# Designing a nanobody against a polyketide cyclase

The target is a polyketide cyclase from Micrococcales, or possibly one domain of it.

Target sequence: MAATIWATRRSCRATGAAAPEVVWERYSTPTRWTQWAPHLTGVQASTPVIRAGTTGTVTALHVVRARFVVAEVDEAARSWSWTVRTGPVRLHLEHTVTGARDGGTSTGLSVEGPGLVVAAYLPIAARALQRLVTP

Starting nanobody, numbered sequentially along the chain: QVQLVESGGGLVQSGDSLRLSCTASGRSVKFIFMGWYRQAPGKRRELVADIMGVIFKYYADSVKGRFTISRDNTKDTVYLQMNSLKPEDTAVYYCNAEAFVKRKEYWGKGTQVTVSS

Co-folded model of the target and the binder:
Amino acid sequence: MAATIWATRRSCRATGAAAPEVVWERYSTPTRWTQWAPHLTGVQASTPVIRAGTTGTVTALHVVRARFVVAEVDEAARSWSWTVRTGPVRLHLEHTVTGARDGGTSTGLSVEGPGLVVAAYLPIAARALQRLVTP
Amino acid sequence: QVQLVESGGGLVQSGDSLRLSCTASGRSVKFIFMGWYRQAPGKRRELVADIMGVIFKYYADSVKGRFTISRDNTKDTVYLQMNSLKPEDTAVYYCNAEAFVKRKEYWGKGTQVTVSS
Repeated sequence: MAATIWATRRSCRATGAAAPEVVWERYSTPTRWTQWAPHLTGVQASTPVIRAGTTGTVTALHVVRARFVVAEVDEAARSWSWTVRTGPVRLHLEHTVTGARDGGTSTGLSVEGPGLVVAAYLPIAARALQRLVTP
Repeated sequence: QVQLVESGGGLVQSGDSLRLSCTASGRSVKFIFMGWYRQAPGKRRELVADIMGVIFKYYADSVKGRFTISRDNTKDTVYLQMNSLKPEDTAVYYCNAEAFVKRKEYWGKGTQVTVSS
């Protein structure tokens, strides 16, 4: 039996003109998260650049606090994953960064967790990804 | 292959304490969560407490202040100190762990805790 009974996995993607190196830096530097993810109003992390095992706290909309642990970081593939927890709720997130034509970036996000939480989160995340890939 | 082995269950009286332990054996795997669920007869399995990473602890409201979870990362062992036990704490307690990679989940076979009045 999986701990994710009734879990849903959904994905979204954004493409924009920011270079892949820039998008990767924005992902991998937690203090930068509030700059492209406007729903995040605070971030604290145990390391300045993410790596497997990095822990921290994010605050959404000044009210919701969640703990996180970074699971994997693949610098060569420019992919990473993390788990975010608030109360009993767990979300697992996987991010990818790939080049797009003309020097831009396509970034993907896959989110797994309770269906209602994933459904509420994904539109917010999709808007943040559009900002992430903007120069 | 990874196996979770629980110990420390038993029959005690209301107000007593018990300490459960769970050790992961087999291939070395890093766990993002280690913790405890319980299932009483006729009820659904519920999360009692867990640790995310090495420092973030969570407790169900029904056990806050009475139970303490801790983790020894050098031995891949998680403990549940259960103080001020009540008859409603009677259940099979299952160790649970979730790996960093691919979110693989592992369950122990469970250990019975019975609290008499």

All structures and binding effects here are computed predictions that experiments would have to confirm.

## F100Y

Phe100, in the nanobody's CDR3, rests against the target's Val69, Val70 and Ala71. What does adding a hydroxyl to its ring do?

The modelled interaction hardly changes, so the starting design remains the template, the best design so far, on which each variant is built. Tyr100 keeps Val69 and Ala71 but leaves Val70, while the binder's Arg103 gains a hydrogen bond to the target's His92. The ring seems to do the work, with no partner for the hydroxyl.

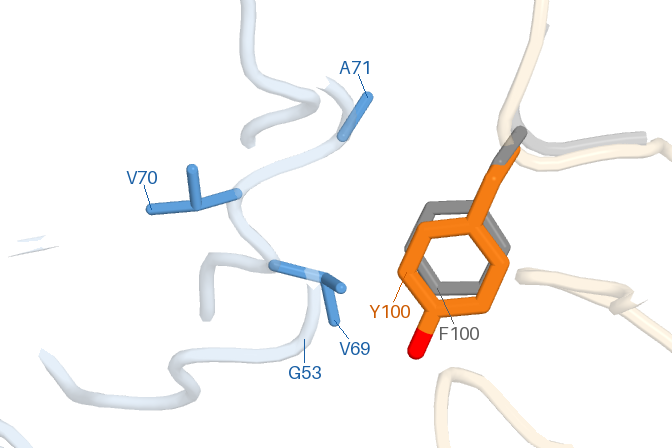
F100Y beside the target's Gly53, Val69, Val70 and Ala71, with the old side chain gray, the new one orange and target residues blue. Only one of the repeated predictions is pictured each time, with dashes for its possible hydrogen bonds; only those that persist from model to model count as bonds in the text.

## V101R

Next door in CDR3, Val101 touches the target's Glu72. How does arginine fare opposite that acid?

The modelled interaction stays about as strong, and the template keeps valine. Arg101 does form a salt bridge with Glu72, and the binder's Arg103 adds contact with the target's Glu112. An exposed ion pair may only repay the cost of taking both charges out of water.

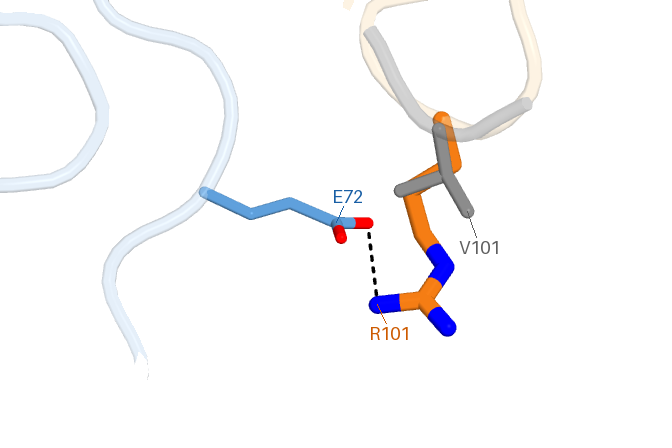
V101R with the target's Glu72.

## M52V

Met52, in CDR2, lies across the target's Arg67, Phe68, Val69 and Arg85. Can a short, branched valine take its place?

Here the modelled interaction gets much weaker, and methionine stays. The variant has no reliable binding position, so its contacts cannot be read. In this template, methionine's reach may be needed to span the gap to the target.

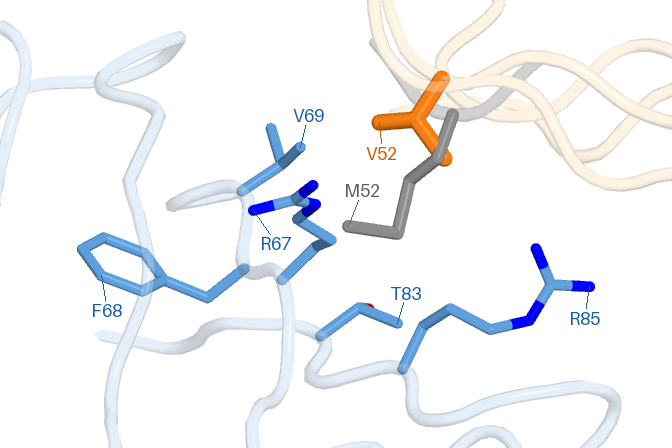
M52V laid onto the template's pose, with the target's Arg67, Phe68, Val69, Thr83 and Arg85.

## A99D

Ala99, in CDR3, has no lasting contact with the target. What happens if it becomes aspartate?

The replacement greatly weakens the modelled interaction and is dropped. No dependable complex emerges, and contacts offer no explanation. Perhaps the charge disturbs the loop that positions the binder's Glu98 and Phe100.

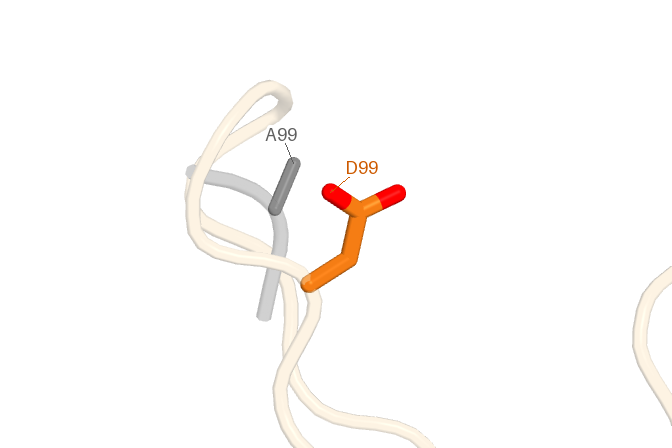
A99D, with no target residue close enough to draw.

## Y58H

Tyr58, in CDR2, covers the target's Arg85, Gly87 and Pro88. Will histidine's ring serve in the same place?

The modelled interaction gets weaker, so tyrosine is retained. His58 still meets Arg85 and Gly87 but loses Pro88, although the binder's Phe33 picks up Arg85. A smaller, more polar ring probably covers this target loop less well.

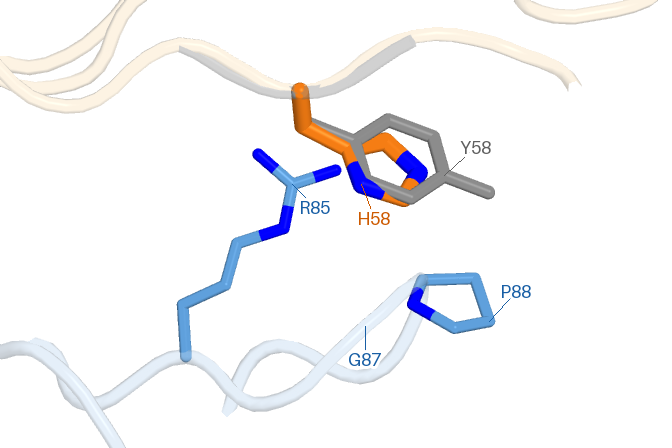
Y58H with the target's Arg85, Gly87 and Pro88.

## K57P

Lys57, also in CDR2, makes no steady contact with the target. What might proline do there?

This time the modelled interaction gets stronger, and the variant becomes the template. Pro57 does not engage the target either, but the binder's Phe33 now reaches the target's Arg85, and its Met52 reaches Thr83. Proline may steady the backbone between the binder's Phe56 and Tyr58, and removing a positive charge may help near an arginine-rich surface.

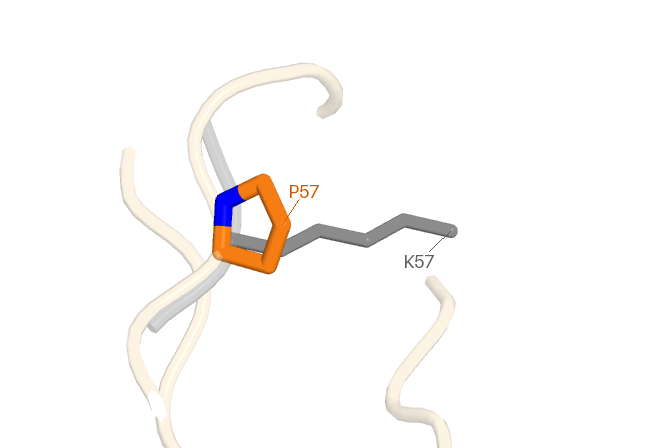
K57P, with no target residue near enough to show.

## F100Y with Pro57 in place

The binder's Phe100 now contacts the target's Val69 and Ala71. Does tyrosine behave differently in this setting?

Again the modelled interaction is essentially unchanged, and phenylalanine stays. Tyr100 touches the same residues, while the binder's Glu98 loses a hydrogen bond to the target's His92. This nonpolar patch appears indifferent to the hydroxyl.

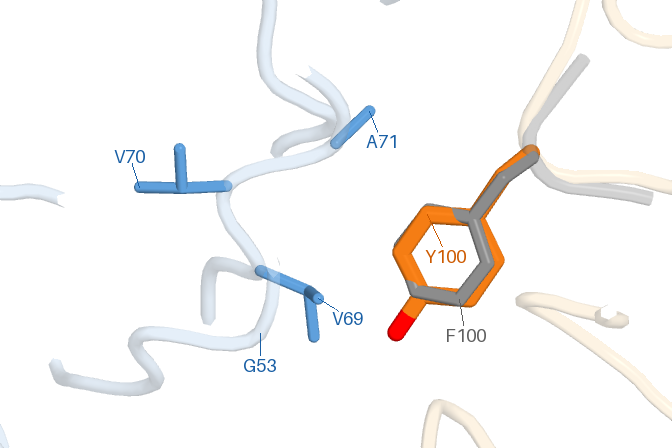
F100Y in the Pro57 template, with the target's Gly53, Val69, Val70 and Ala71.

## F56L

Phe56, in CDR2, leans on the target's Thr55 and Arg67. Does the position need an aromatic ring?

With leucine the modelled interaction holds about level, leaving the template as it is. Leu56 keeps those partners, adds the target's Gly56 and makes a backbone hydrogen bond to Arg67.

Elsewhere, the binder's Asp50 trades its salt bridge with the target's Arg90 for one with Arg67, and its Tyr58 moves from Arg85 to Arg67. The binder's Tyr37 gains a hydrogen bond to Arg85, while its Phe33 leaves the target's Thr83. Gains and losses apparently cancel.

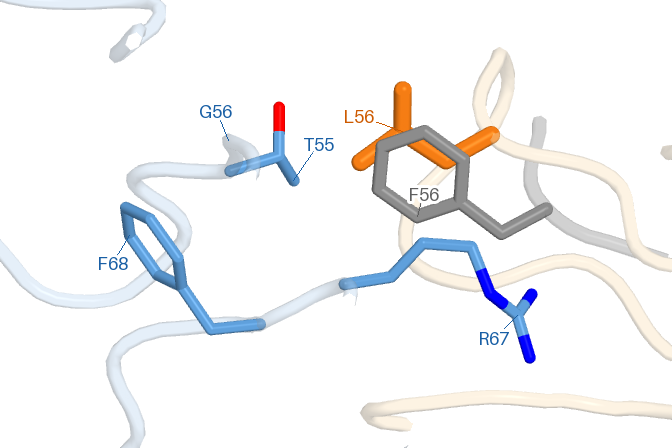
F56L with the target's Thr55, Gly56, Arg67 and Phe68.

## K30N

Lys30, in CDR1, has no regular partner on the target. Does exchanging it for neutral asparagine matter?

It makes little difference to the modelled interaction and is not carried forward. Asn30 also stays clear of the target, so shedding a positive charge does not seem to help just anywhere.

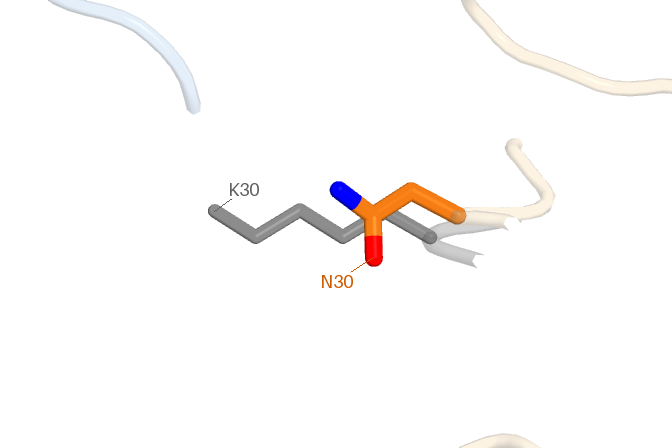
K30N, with no target residue within drawing range.

## I32G

Ile32, in CDR1, sits against the target's Thr83. What follows when glycine removes the side chain altogether?

The modelled interaction strengthens, making this variant the template. Gly32 only grazes the target's Val69, but the nanobody shifts position. Its Phe33 leaves the target's Thr83 and Arg90 for Arg67 and Val69. Arg90 gives up its salt bridge with the binder's Asp50 and gains a hydrogen bond from the framework's Tyr37. Isoleucine's bulk, or its more restricted backbone, may have prevented this arrangement.

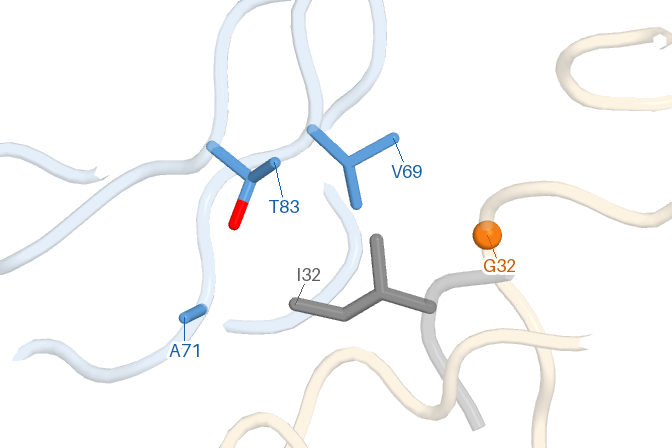
I32G with the target's Val69, Ala71 and Thr83.

## M52F

After the shift, the binder's Met52 touches the target's Thr55, Gly56, Arg67, Phe68 and Val69. How does phenylalanine suit that site?

The modelled interaction becomes far weaker, and the template is unchanged. The variant's placement is too uncertain to assign contacts. A broad, rigid ring may not fit where flexible methionine can.

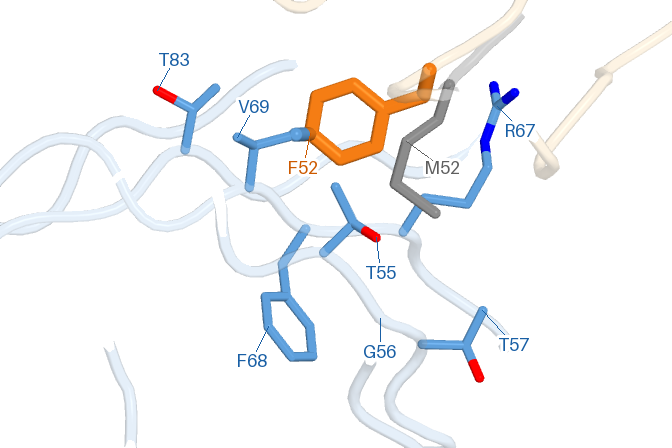
M52F with the target's Thr55, Gly56, Thr57, Arg67, Phe68, Val69 and Thr83.

## M52V with Gly32 and Pro57 in place

The binder's Met52 still lies against the target's Thr55, Gly56 and Arg67 through Val69. What does valine do in these surroundings?

Now the modelled interaction gets much stronger, and Val52 joins the template. It contacts the target's Thr55, Arg67 and Val69. The binder's Phe33 adds Phe68, its Phe56 adds Thr55, and its Asp50 gains a backbone hydrogen bond to Arg67, although its Asn96 loses a hydrogen bond to Arg90.

The same replacement has thus reversed its effect. Plausibly, the shifted pose leaves a tighter space, where a compact side chain lets its neighbors settle onto the target.

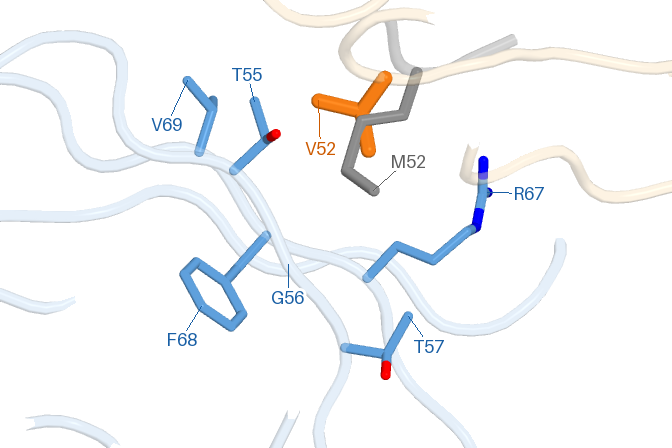
M52V in the Gly32 and Pro57 template, with the target's Thr55, Gly56, Thr57, Arg67, Phe68 and Val69.

## R103G

Arg103, in CDR3, touches the target's His92 and forms a salt bridge with Glu112, but lies near the like-charged Arg9. How does that balance tip with glycine?

Toward a weaker modelled interaction, so arginine remains. Gly103 holds no steady contact with the target. The lost attractions presumably outweigh the relieved repulsion, and glycine may also loosen the loop.

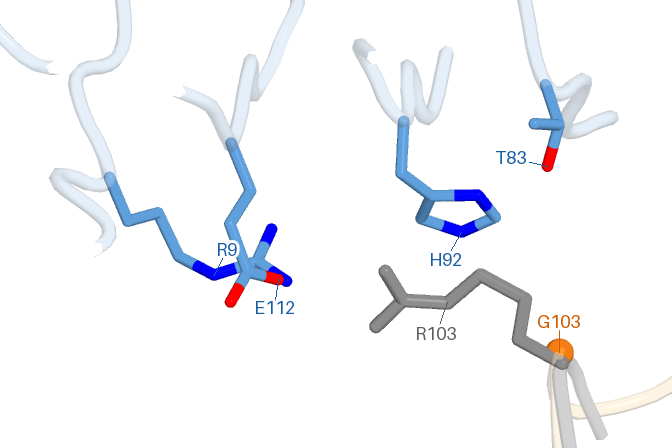
R103G with the target's Arg9, Thr83, His92 and Glu112.

## V52K

The binder's Val52 nestles among the target's Thr55, Arg67 and Val69. What comes of putting lysine there?

The modelled interaction weakens sharply, and valine is kept. No trustworthy binding position is found. A long side chain carrying positive charge probably suits neither the tight space nor the nearby Arg67.

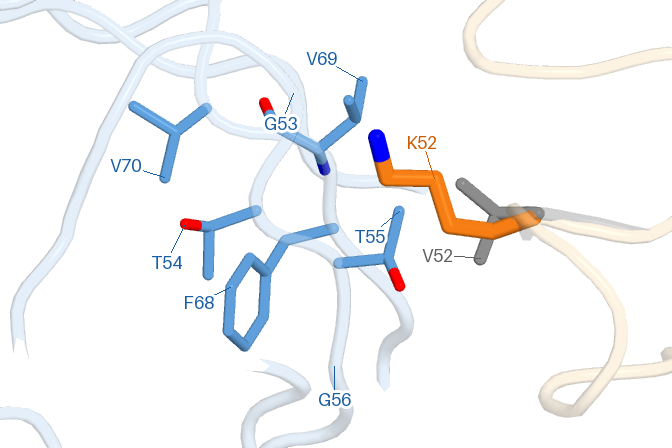
V52K laid onto the template's pose, with the target's Gly53, Thr54, Thr55, Gly56, Phe68, Val69 and Val70.

## I51F

Ile51, in CDR2, just brushes the target's Arg67. What does the larger phenylalanine bring?

It brings a much weaker modelled interaction and is set aside. Phe51 is equally marginal to Arg67. The binder's Phe33 swaps Arg67 for the target's Thr83, its Val52 loses Val69, and its Val101 loses Glu72. This position usually points into a nanobody's core, so extra bulk may displace the binding loops.

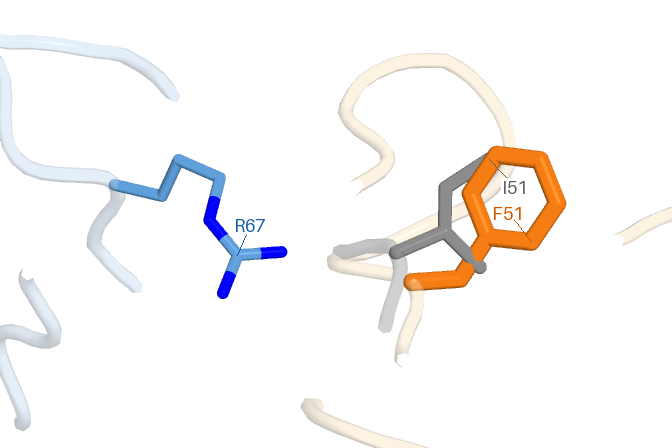
I51F with the target's Arg67.

## F33Y

Phe33, in CDR1, lies against the target's Arg67, Phe68, Val69 and Arg85. How does this ring take a hydroxyl?

The modelled interaction gets far weaker, and phenylalanine stays. Tyr33 keeps Val69 and Arg85 and makes hydrogen bonds to the target's Thr83, including its backbone, but leaves Arg67 and Phe68. The binder's Arg103 gains Thr83, while its Val52 loses Val69 and its Val101 loses Glu72. Satisfying the hydroxyl seems to pull the interface out of its close fit.

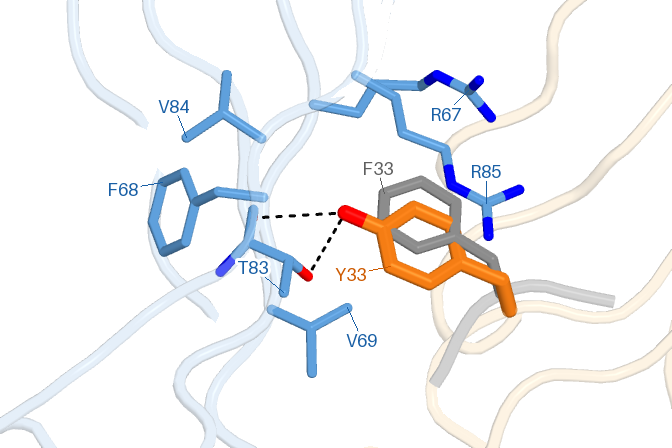
F33Y with the target's Arg67, Phe68, Val69, Thr83, Val84 and Arg85.

## What the predictions favor

The best design combines I32G, M52V and K57P, and its modelled interaction is far stronger than the starting nanobody's.

Final sequence: QVQLVESGGGLVQSGDSLRLSCTASGRSVKFGFMGWYRQAPGKRRELVADIVGVIFPYYADSVKGRFTISRDNTKDTVYLQMNSLKPEDTAVYYCNAEAFVKRKEYWGKGTQVTVSS

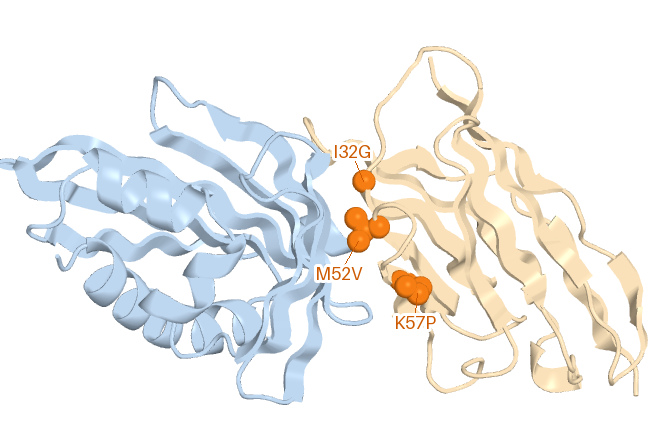
The whole final complex, with the target pale blue, the binder pale orange and the side chains that differ from the start as orange spheres.

The predictions favor close, nonpolar cover for the target's Arg67 to Val69 stretch, supplied by the binder's Phe33 and Val52. Valine is favored only in the template carrying Gly32 and Pro57, which seem to act indirectly. Around this center, binder positions 56 and 100 carry hydrophobic side chains and, in earlier templates, tolerate leucine and tyrosine respectively. Position 58 prefers tyrosine to histidine.

The target's charges call for opposite ones. Its Arg67 pairs with the binder's Asp50, its Arg85 with Asp50 and Glu98, and its Arg90 with Glu105, supported by a hydrogen bond from Tyr37. The binder's Arg103 answers the target's Glu112 and is worth keeping.

On the binder, the predictions argue against a hydroxyl at 33, extra bulk at 51, a ring or positive charge at 52, and aspartate at 99. They favor a new salt bridge or hydrogen bond less than a snug fit across the whole interface.